The binder covers a patch of an RNA-binding protein from Cytophagales that takes in the target's opening strand, the end of a helix and the loops beside them. It is a nanobody of 122 residues, and its framework shares the interface with its three binding loops, CDR1 to CDR3.

Target sequence: MEKFTLQKDEDFIQLNDLMKVLNWVGSGGEAKQIILSEQVTVNGSIEMRVRRKLHSGDKVQWGDLSAEIS

Starting nanobody: QVQLQESGGGLVQPGGSLRLSCSASGSTISGYSMGWYRQALGKQRELVANINSRGKIYYIDSVKGRFTISRDNAKNMVYLQMNSLKPEDTAVYFCNALDDRPRVNERRSLYWGQGTQVTVSS

Co-folded model of the target and the binder:
């Protein structure tokens, strides 16, 4: 589980952007394909919203990759 | 396929500077998204900076204005220039690489280096 720290003046990061900046995917299109294929969970539930806002305390899982927002 | 080796870590005083290097072998990095991460003792590994294959850069807020990520594709190198270092920057620093070229038929692998220690202490 890695930690992702939100920017000081931002309350969230979008799920697709998180996956790109953590080098989980090579593009936003790839993130979209993975999310819409029901491969990603947020807080234990399948997430299908590509631009899901992730706030401090949210946990994201895709296979062996996981991150906690702080 | 891709092997990554970090170098340039060390002990510095607060306010000092270090330049980390990430040397890649086995493949050119020109099609890779490259990242720097750090892990302090007893903490989770965290993103510091990322530079994709087209040169788009992301920094976490705590390093903005102090750290600069750059790449030299001709030398197969990625760098992290760290200025104005603080004790909070003390960690093992890792680089990683993801092939971010448009490939619909291949799984992507995320490659990691072994890390280099940075210690900021008086």
């Amino acid at each position: 589980m890695e930690k992702f720290t939100l920017q000081k003046d931002e309350d969230f990061i979008q799920l697709n952007d998180l996956m790109k900046v953590l080098n989980w995917v090579g593009s936003g299109g790839e993130a979209k394909q993975i999310i819409l294929s029901e491969q990603v969970t947020v807080n234990g539930s399948i997430e299908m919203r590509v631009r899901r806002k992730l706030h401090s305390g949210d946990k994201v899982q895709w296979g062996d990759l996981s991150a906690e927002i702080s | 396929q891709v092997q990554l080796q970090e170098s340039g870590g060390g002990l510095v005083q607060p306010g000092g500077s270090l330049r980390l290097s990430c040397s890649a072998s086995g493949s050119t990095i020109s099609g890779y998204s490259m990242g720097w991460y750090r892990q302090a003792l007893g903490k989770q590994r965290e993103l510091v900076a990322n530079i994709n294959s087209r040169g788009k850069i992301y920094y976490i807020d705590s390093v903005k204005g102090r750290f600069t990520i750059s790449r030299d594709n001709a030398k197969n190198m990625v760098y992290l220039q760290m200025n104005s270092l603080k004790p909070e920057d003390t960690a093992v620093y890792f680089c990683n690489a993801l092939d971010d070229r448009p490939r619909v038929n291949e799984r992507r692998s995320l490659y990691w280096g072994q890390g280099t220690q940075v210690t900021v202490s008086s």

All structures and binding effects here come from computer prediction, with nothing measured at the bench. Each step mutates the template, the best design so far, and is judged against it. Mutations are always in the binder, and numbering is sequential along each chain, not an antibody scheme.

Problem: Step 1 makes Asn50Tyr in CDR2 and Asp100Thr in CDR3. Asn50 hydrogen-bonds to the target's Asn23, and Asp100 rests on its Gly26. Is this variant predicted to bind better?

Solution: No, predicted worse, with no reliable binding pose. A bulky ring may not fit where the small amide reaches Asn23, though either mutation could be responsible.

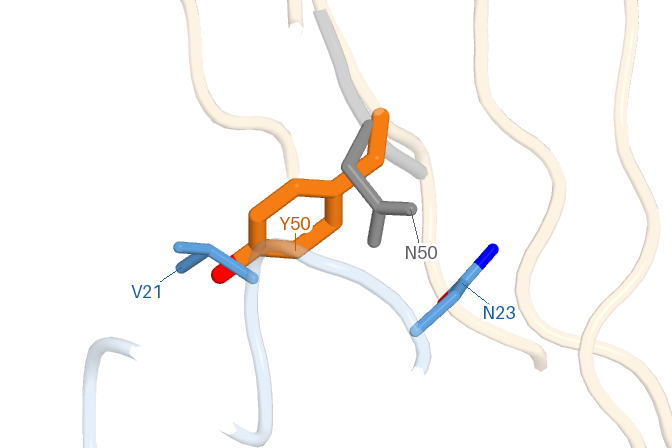
Asn50Tyr overlaid on the template's pose, with the old side chain gray, the new one orange and target Val21 and Asn23 blue. In every panel, a dashed line is a polar contact in that particular model; the text counts only contacts that most of the models share.

Problem: Step 2 makes Asn52Lys in CDR2, with Ser109Thr and Leu110Arg in CDR3. Only Leu110 touches the target, grazing Asn23. What is the predicted verdict: help, hindrance or neither?

Solution: A predicted help, and all three enter the template. Arg110 forms a salt bridge with the target's Glu2, hydrogen-bonds to the Leu22 backbone and lies against Asn23 and Trp24. Lys52 bonds to the target's Lys20 backbone, while Thr109 makes no lasting contact. Long, positive side chains probably reach partners the shorter ones could not.

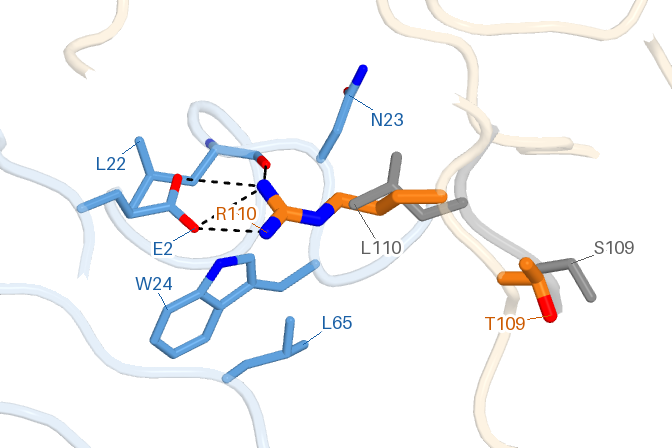
Leu110Arg and Ser109Thr with target Glu2, Leu22, Asn23 and Trp24.

Problem: Step 3 makes Arg103Leu, Asn105Ile and Arg110His in CDR3. Arg103 has no stable partner, Asn105 hydrogen-bonds to the target's Gln33, and Arg110 holds its Glu2 and Leu22. Is predicted binding lost?

Solution: Yes, it declines sharply in the model, which cannot place the binder with confidence. Histidine is shorter than arginine and mostly neutral, so a broken salt bridge is one plausible cause.

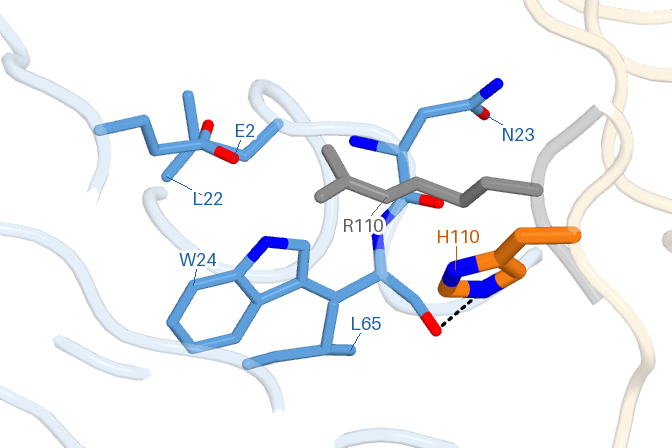
Arg110His with target Glu2, Leu22, Asn23 and Trp24.

Problem: Step 4 makes Tyr58Trp in CDR2, with Leu98Arg and Arg107Trp in CDR3. On the target, Tyr58 covers Phe4 and Val21 and bonds to Gln7, Leu98 meets Asn23 and Val25, and Arg107 touches Trp62 and pairs with Asp64. Is the result a better predicted binder?

Solution: No, predicted worse. Arg98 gains a salt bridge to the target's Glu30 and bonds to the Asn23 and Trp24 backbones. Trp58 covers the same patch as before, and Trp107 meets target Gln39 and Trp62. But the Asp64 pairing goes, as do the bonds from the binder's Ser33, in CDR1, to Asn23. The new contacts may cost more than they return.

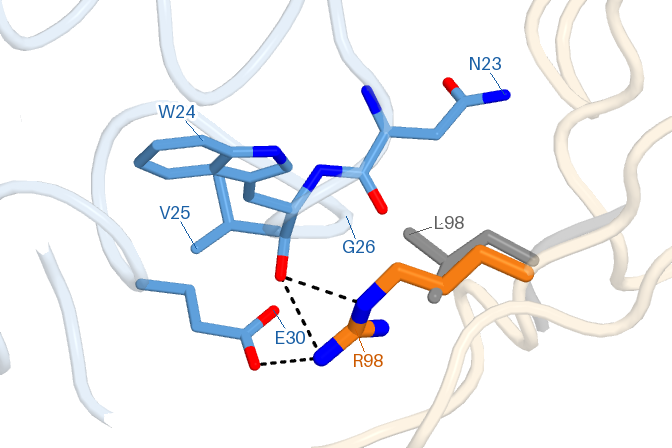
Leu98Arg with target Asn23, Trp24, Val25 and Glu30.

Problem: Step 5 makes Lys52Asn, Tyr58Asp and Asp100Ala. The old residues contact the target at the Lys20 backbone, the Phe4 and Val21 patch, and Gly26, respectively. Does the model see a help or a hindrance?

Solution: A large predicted hindrance, without a convincing pose. The starting design manages with Asn52, so a likelier culprit is Asp58, which would put a charge against a greasy surface.

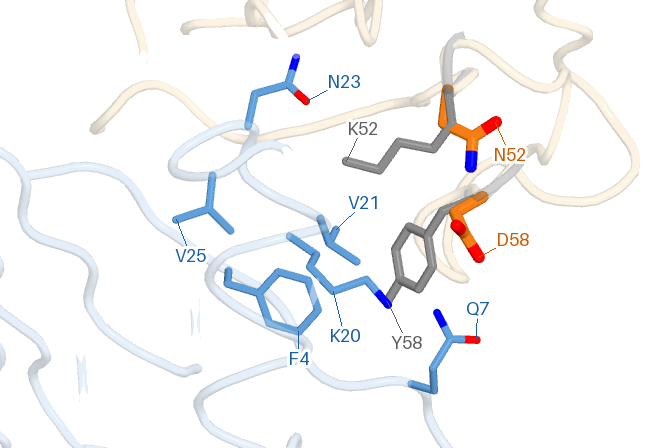
Lys52Asn and Tyr58Asp overlaid on the template's pose, near target Phe4, Gln7, Lys20 and Val21.

Problem: Step 6 makes Met34Leu in CDR1, with Leu98Ile, Asp100Thr and Arg107Ile. Met34 grazes the target's Asn23, Leu98 and Asp100 lie along its loop from Asn23 to Gly26, and Arg107 meets Trp62 and Asp64. Does predicted binding suffer?

Solution: No, it improves, and all four join the template. Ile107 lets go of the target and the others keep the same partners, so the contacts do not explain the gain. Thr100 is tolerated here, which points to Tyr50 as the trouble in step 1.

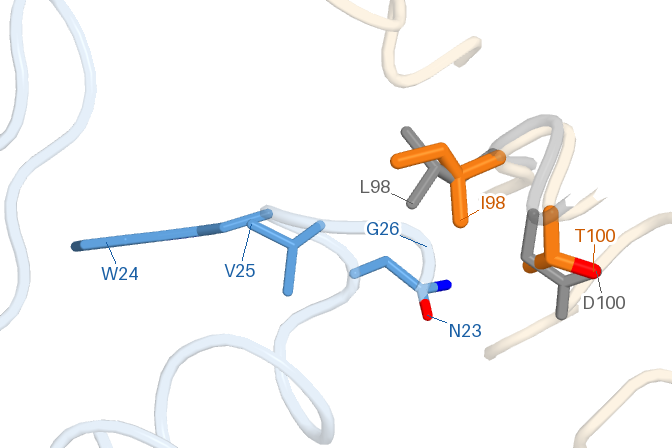
Leu98Ile and Asp100Thr with target Asn23, Val25 and Gly26.

Problem: Step 7 makes Lys52Val, Tyr58Leu, Ile98Thr and Arg110Trp. In that order, the old residues engage the target's Lys20, Phe4 and Val21, Asn23 and Val25, and Glu2 through a salt bridge. Is this expected to bind better?

Solution: No, predicted far worse, and no trustworthy pose emerges. Neither valine nor tryptophan can offer a positive charge, but with four contacts altered the blame cannot be assigned.

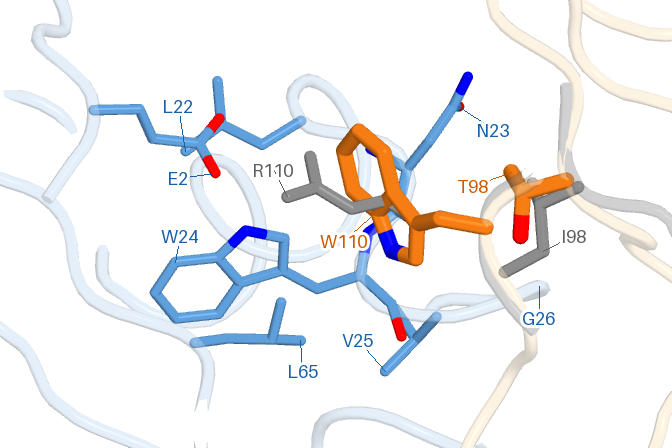
Arg110Trp and Ile98Thr overlaid on the template's pose, near target Glu2, Asn23 and Val25.

Problem: Step 8 makes Tyr58Leu and Ile98Phe. Tyr58 sits on the target's Phe4 and Val21, and Ile98 on its Asn23 and Val25. What is the computed verdict?

Solution: A severe predicted hindrance, with the binder's placement uncertain. Leucine lacks the flat ring that may suit Phe4, and phenylalanine could crowd the target's loop.

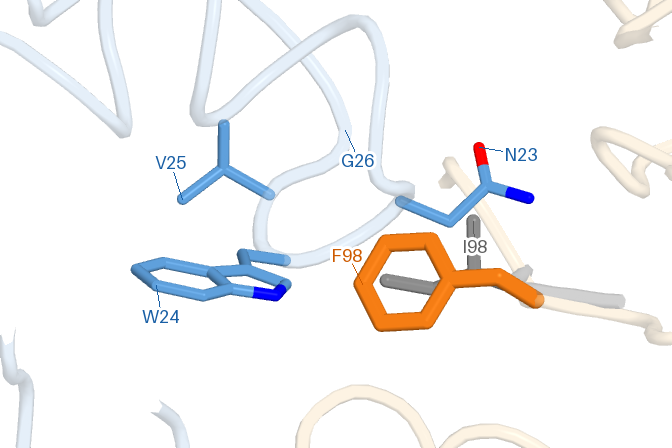
Ile98Phe with target Asn23, Trp24, Val25 and Gly26.

Problem: Step 9 makes Leu34Ile and Tyr58His. Leu34 only brushes the target's Asn23, while Tyr58 covers Phe4 and Val21 and bonds to Gln7. Is binding lost in the model?

Solution: No, a gain is predicted, and the template takes both. His58 nestles against all three target residues without the hydrogen bond, and Ile34 still brushes Asn23. The framework's Leu47 adds a backbone bond to the target's Lys3. A smaller ring perhaps lets the framework settle closer, though Ile34 may contribute.

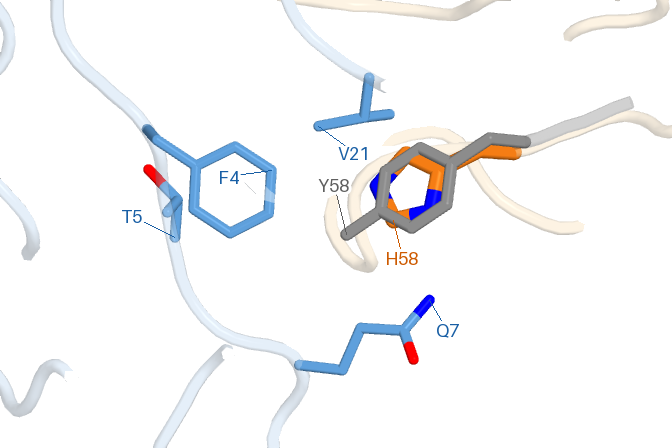
Tyr58His with target Phe4, Thr5, Gln7 and Val21.

Problem: Step 10 makes Asn50Ser and Arg110Tyr. Asn50 bonds to the target's Asn23 and Val21 backbone, and Arg110 to its Glu2 and Leu22 backbone. Is the pair predicted to improve binding?

Solution: No, predicted far worse, with no dependable pose. Serine may be too short to span both partners, and tyrosine cannot form the salt bridge.

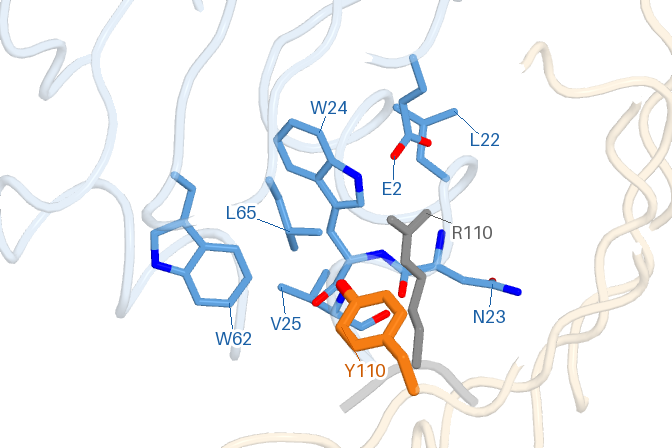
Arg110Tyr overlaid on the template's pose, near target Glu2, Leu22 and Trp24.

Problem: Step 11 makes Asp99Asn and Glu106Arg in CDR3. Asp99 skims the target's Gly26, and Glu106 has no regular partner. Are they expected to help, hinder or do neither?

Solution: They hinder greatly in the prediction. Neither new residue holds the target, yet the binder's Ser33 loses its bonds to Asn23, and the framework's Tyr37 its bond to the Leu22 backbone. Removing two negative charges may reshape CDR3 and shift the binder.

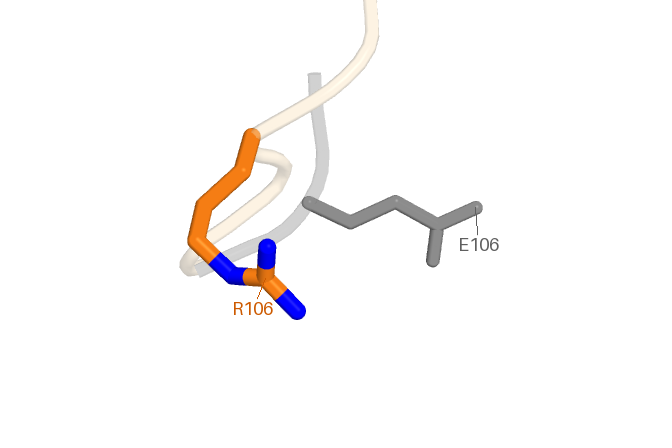
Glu106Arg, with the template overlaid on the new pose.

Problem: Step 12 makes Ile34Arg and, in CDR2, Tyr59Asn. Ile34 scarcely meets the target's Asn23, and Tyr59 bonds through its backbone to Gln7. Does predicted binding fall?

Solution: Yes, it falls steeply in the model. Arg34 gains a backbone bond to Asn23, but Asn59 leaves Gln7, and the binder's Ser33 and Tyr37 again lose their hydrogen bonds. Position 34 usually faces a nanobody's core, where a charge could distort the fold.

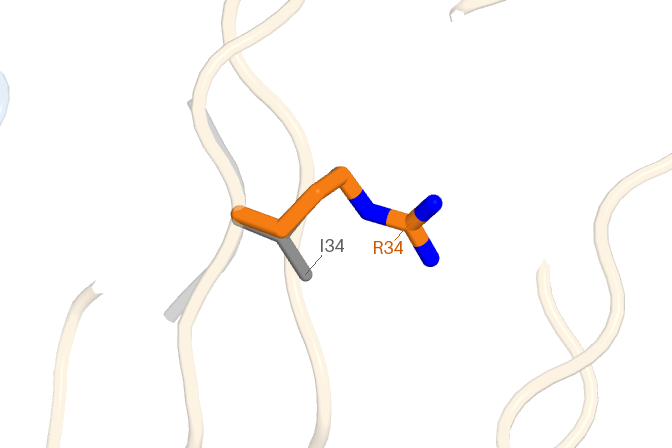
Ile34Arg, with the template overlaid on the new pose.

Problem: Step 13 makes His58Phe, Thr100Asp, Glu106Tyr and Arg110Gly. His58 covers the target's Phe4 patch, Thr100 meets Gly26, Glu106 is free, and Arg110 pairs with Glu2. Is this the better predicted binder?

Solution: No, predicted far worse. Phe58 and Asp100 keep the same partners, and Tyr106 grazes the target's Glu30. Gly110 touches nothing steadily, and the binder's Leu47 loses its Lys3 bond and Phe4 contact. The missing arginine is the most obvious suspect.

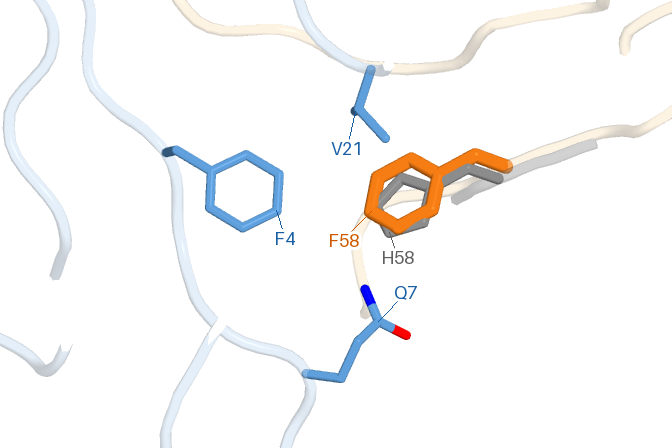
His58Phe with target Phe4, Gln7 and Val21.

Problem: Step 14 makes Tyr59Trp, Ile98Val and Glu106Arg. Tyr59 bonds to the target's Gln7, Ile98 touches its Asn23 and Val25, and Glu106 has no partner. How does the prediction judge them?

Solution: As a major hindrance to modelled binding. Trp59 keeps the backbone bond, but the shorter Val98 misses Val25, and Arg106 only skims target Glu30 and Trp62. The binder's Ser33 loses its Asn23 bonds as in step 11, casting suspicion on the shared Arg106.

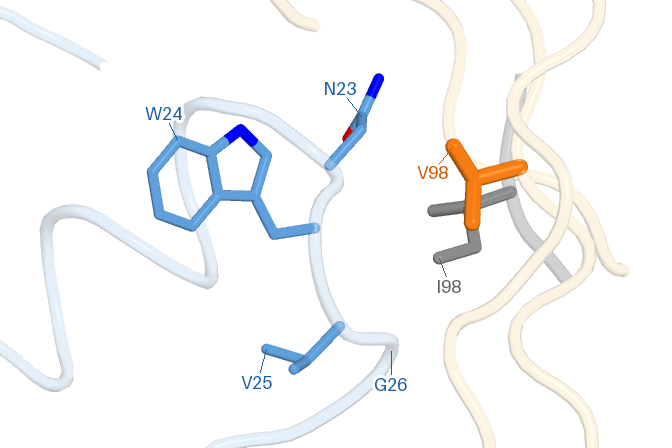
Ile98Val with target Asn23, Trp24, Val25 and Gly26.

Problem: Step 15 makes Asn50Phe and Thr100Val. Asn50 bonds to the target's Val21 and Asn23, and Thr100 rests on its Gly26. Is binding predicted to weaken?

Solution: Yes, a large decline is predicted, and the pose is uncertain. Valine keeps threonine's shape, so phenylalanine, bulky and unable to make those bonds, seems the likelier cause.

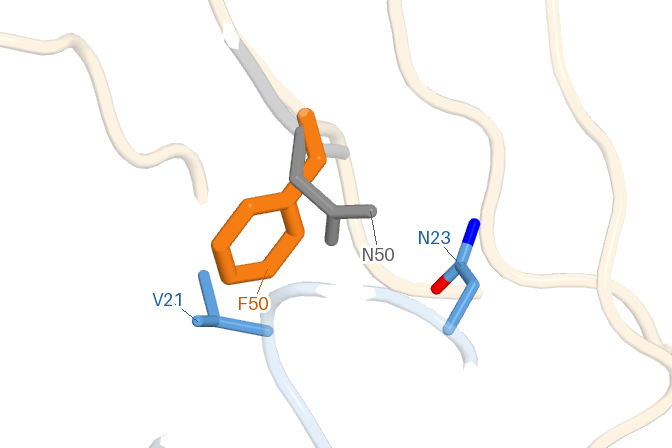
Asn50Phe overlaid on the template's pose, near target Val21 and Asn23.

Problem: Step 16 makes Ile107Leu, Arg108Lys and Arg110Asp in CDR3. Ile107 is free, while Arg108 and Arg110 form salt bridges with the target's Glu30 and Glu2. Should this bind better, according to the model?

Solution: No, predicted far worse, with no credible pose. The first two mutations are conservative, but Asp110 would bring a negative charge toward Glu2 and probably repel it.

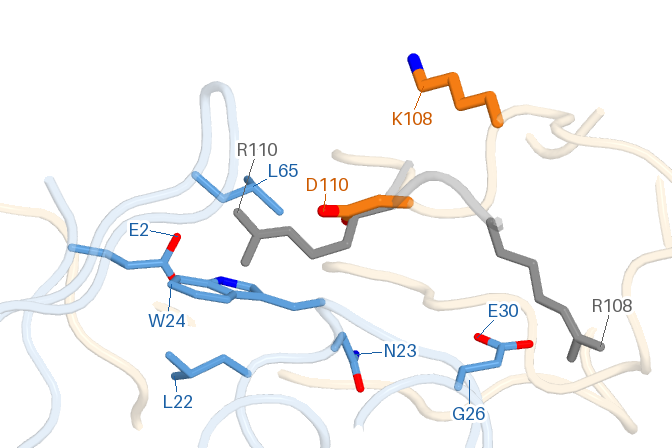
Arg110Asp and Arg108Lys overlaid on the template's pose, near target Glu2 and Glu30.

Problem: Step 17 makes Lys52Arg and Arg108Lys. In this template Lys52 only grazes the target's Lys20, and Arg108 pairs with its Glu30. Is the predicted effect a help, a hindrance or neither?

Solution: A predicted help, and both are kept. Arg52 hydrogen-bonds to the target's Asn23 and to the backbones of Lys20 and Gly26. Lys108 preserves the salt bridge, although Arg110 slips off target Trp24. Arginine's forked tip can serve several acceptors at once, which probably accounts for the gain.

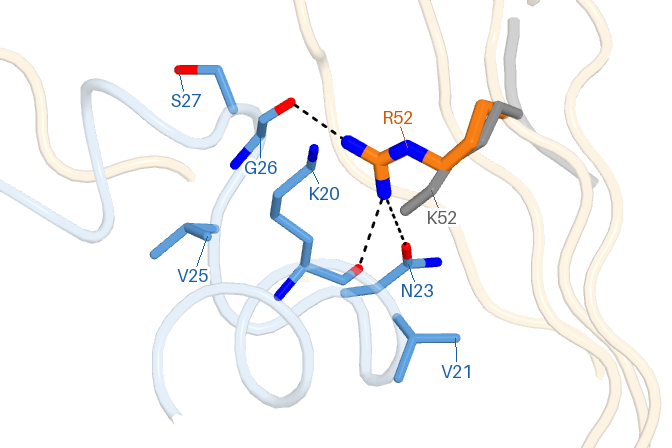
Lys52Arg with target Lys20, Asn23 and Gly26.

This last template is the best design overall, predicted to bind far better than the start and with a confidently modelled interface. It carries Met34Ile, Asn52Arg, Tyr58His, Leu98Ile, Asp100Thr, Arg107Ile, Arg108Lys, Ser109Thr and Leu110Arg.

Final nanobody: QVQLQESGGGLVQPGGSLRLSCSASGSTISGYSIGWYRQALGKQRELVANIRSRGKIHYIDSVKGRFTISRDNAKNMVYLQMNSLKPEDTAVYFCNAIDTRPRVNEIKTRYWGQGTQVTVSS

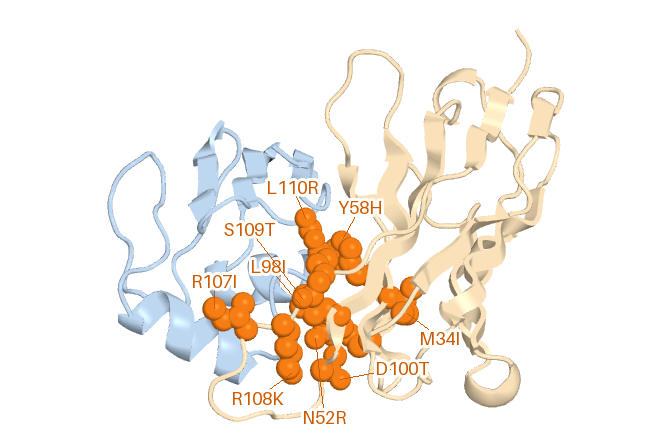
The final complex, target pale blue and binder pale orange, with side chains that differ from the start as orange spheres.

The predictions favor a binder that surrounds the target's Asn23 with hydrogen bonds, using small polar residues at Ser33, Asn50 and Asn96 and a long donor at Arg52. They favor positive charges at binder positions 108 and 110, facing the target's Glu30 and Glu2. A compact ring at 58 suits the target's Phe4 and Val21, and isoleucine at 98 suits its loop around Val25. The binder's Tyr37, residues 44 to 47, Tyr59, Asp61 and Lys64 complete the hold on the target's Leu22 and its stretch from Lys3 to Lys8.

Since mutations always come in groups, the cautions are inferences too. The predictions argue against replacing the binder's Asn50 or Arg110, removing the ring at 58, or putting arginine at 34 or 106. Above all, every variant seen to lose the bonds between binder Ser33 and target Asn23 is predicted to bind worse, whatever contacts it gains elsewhere.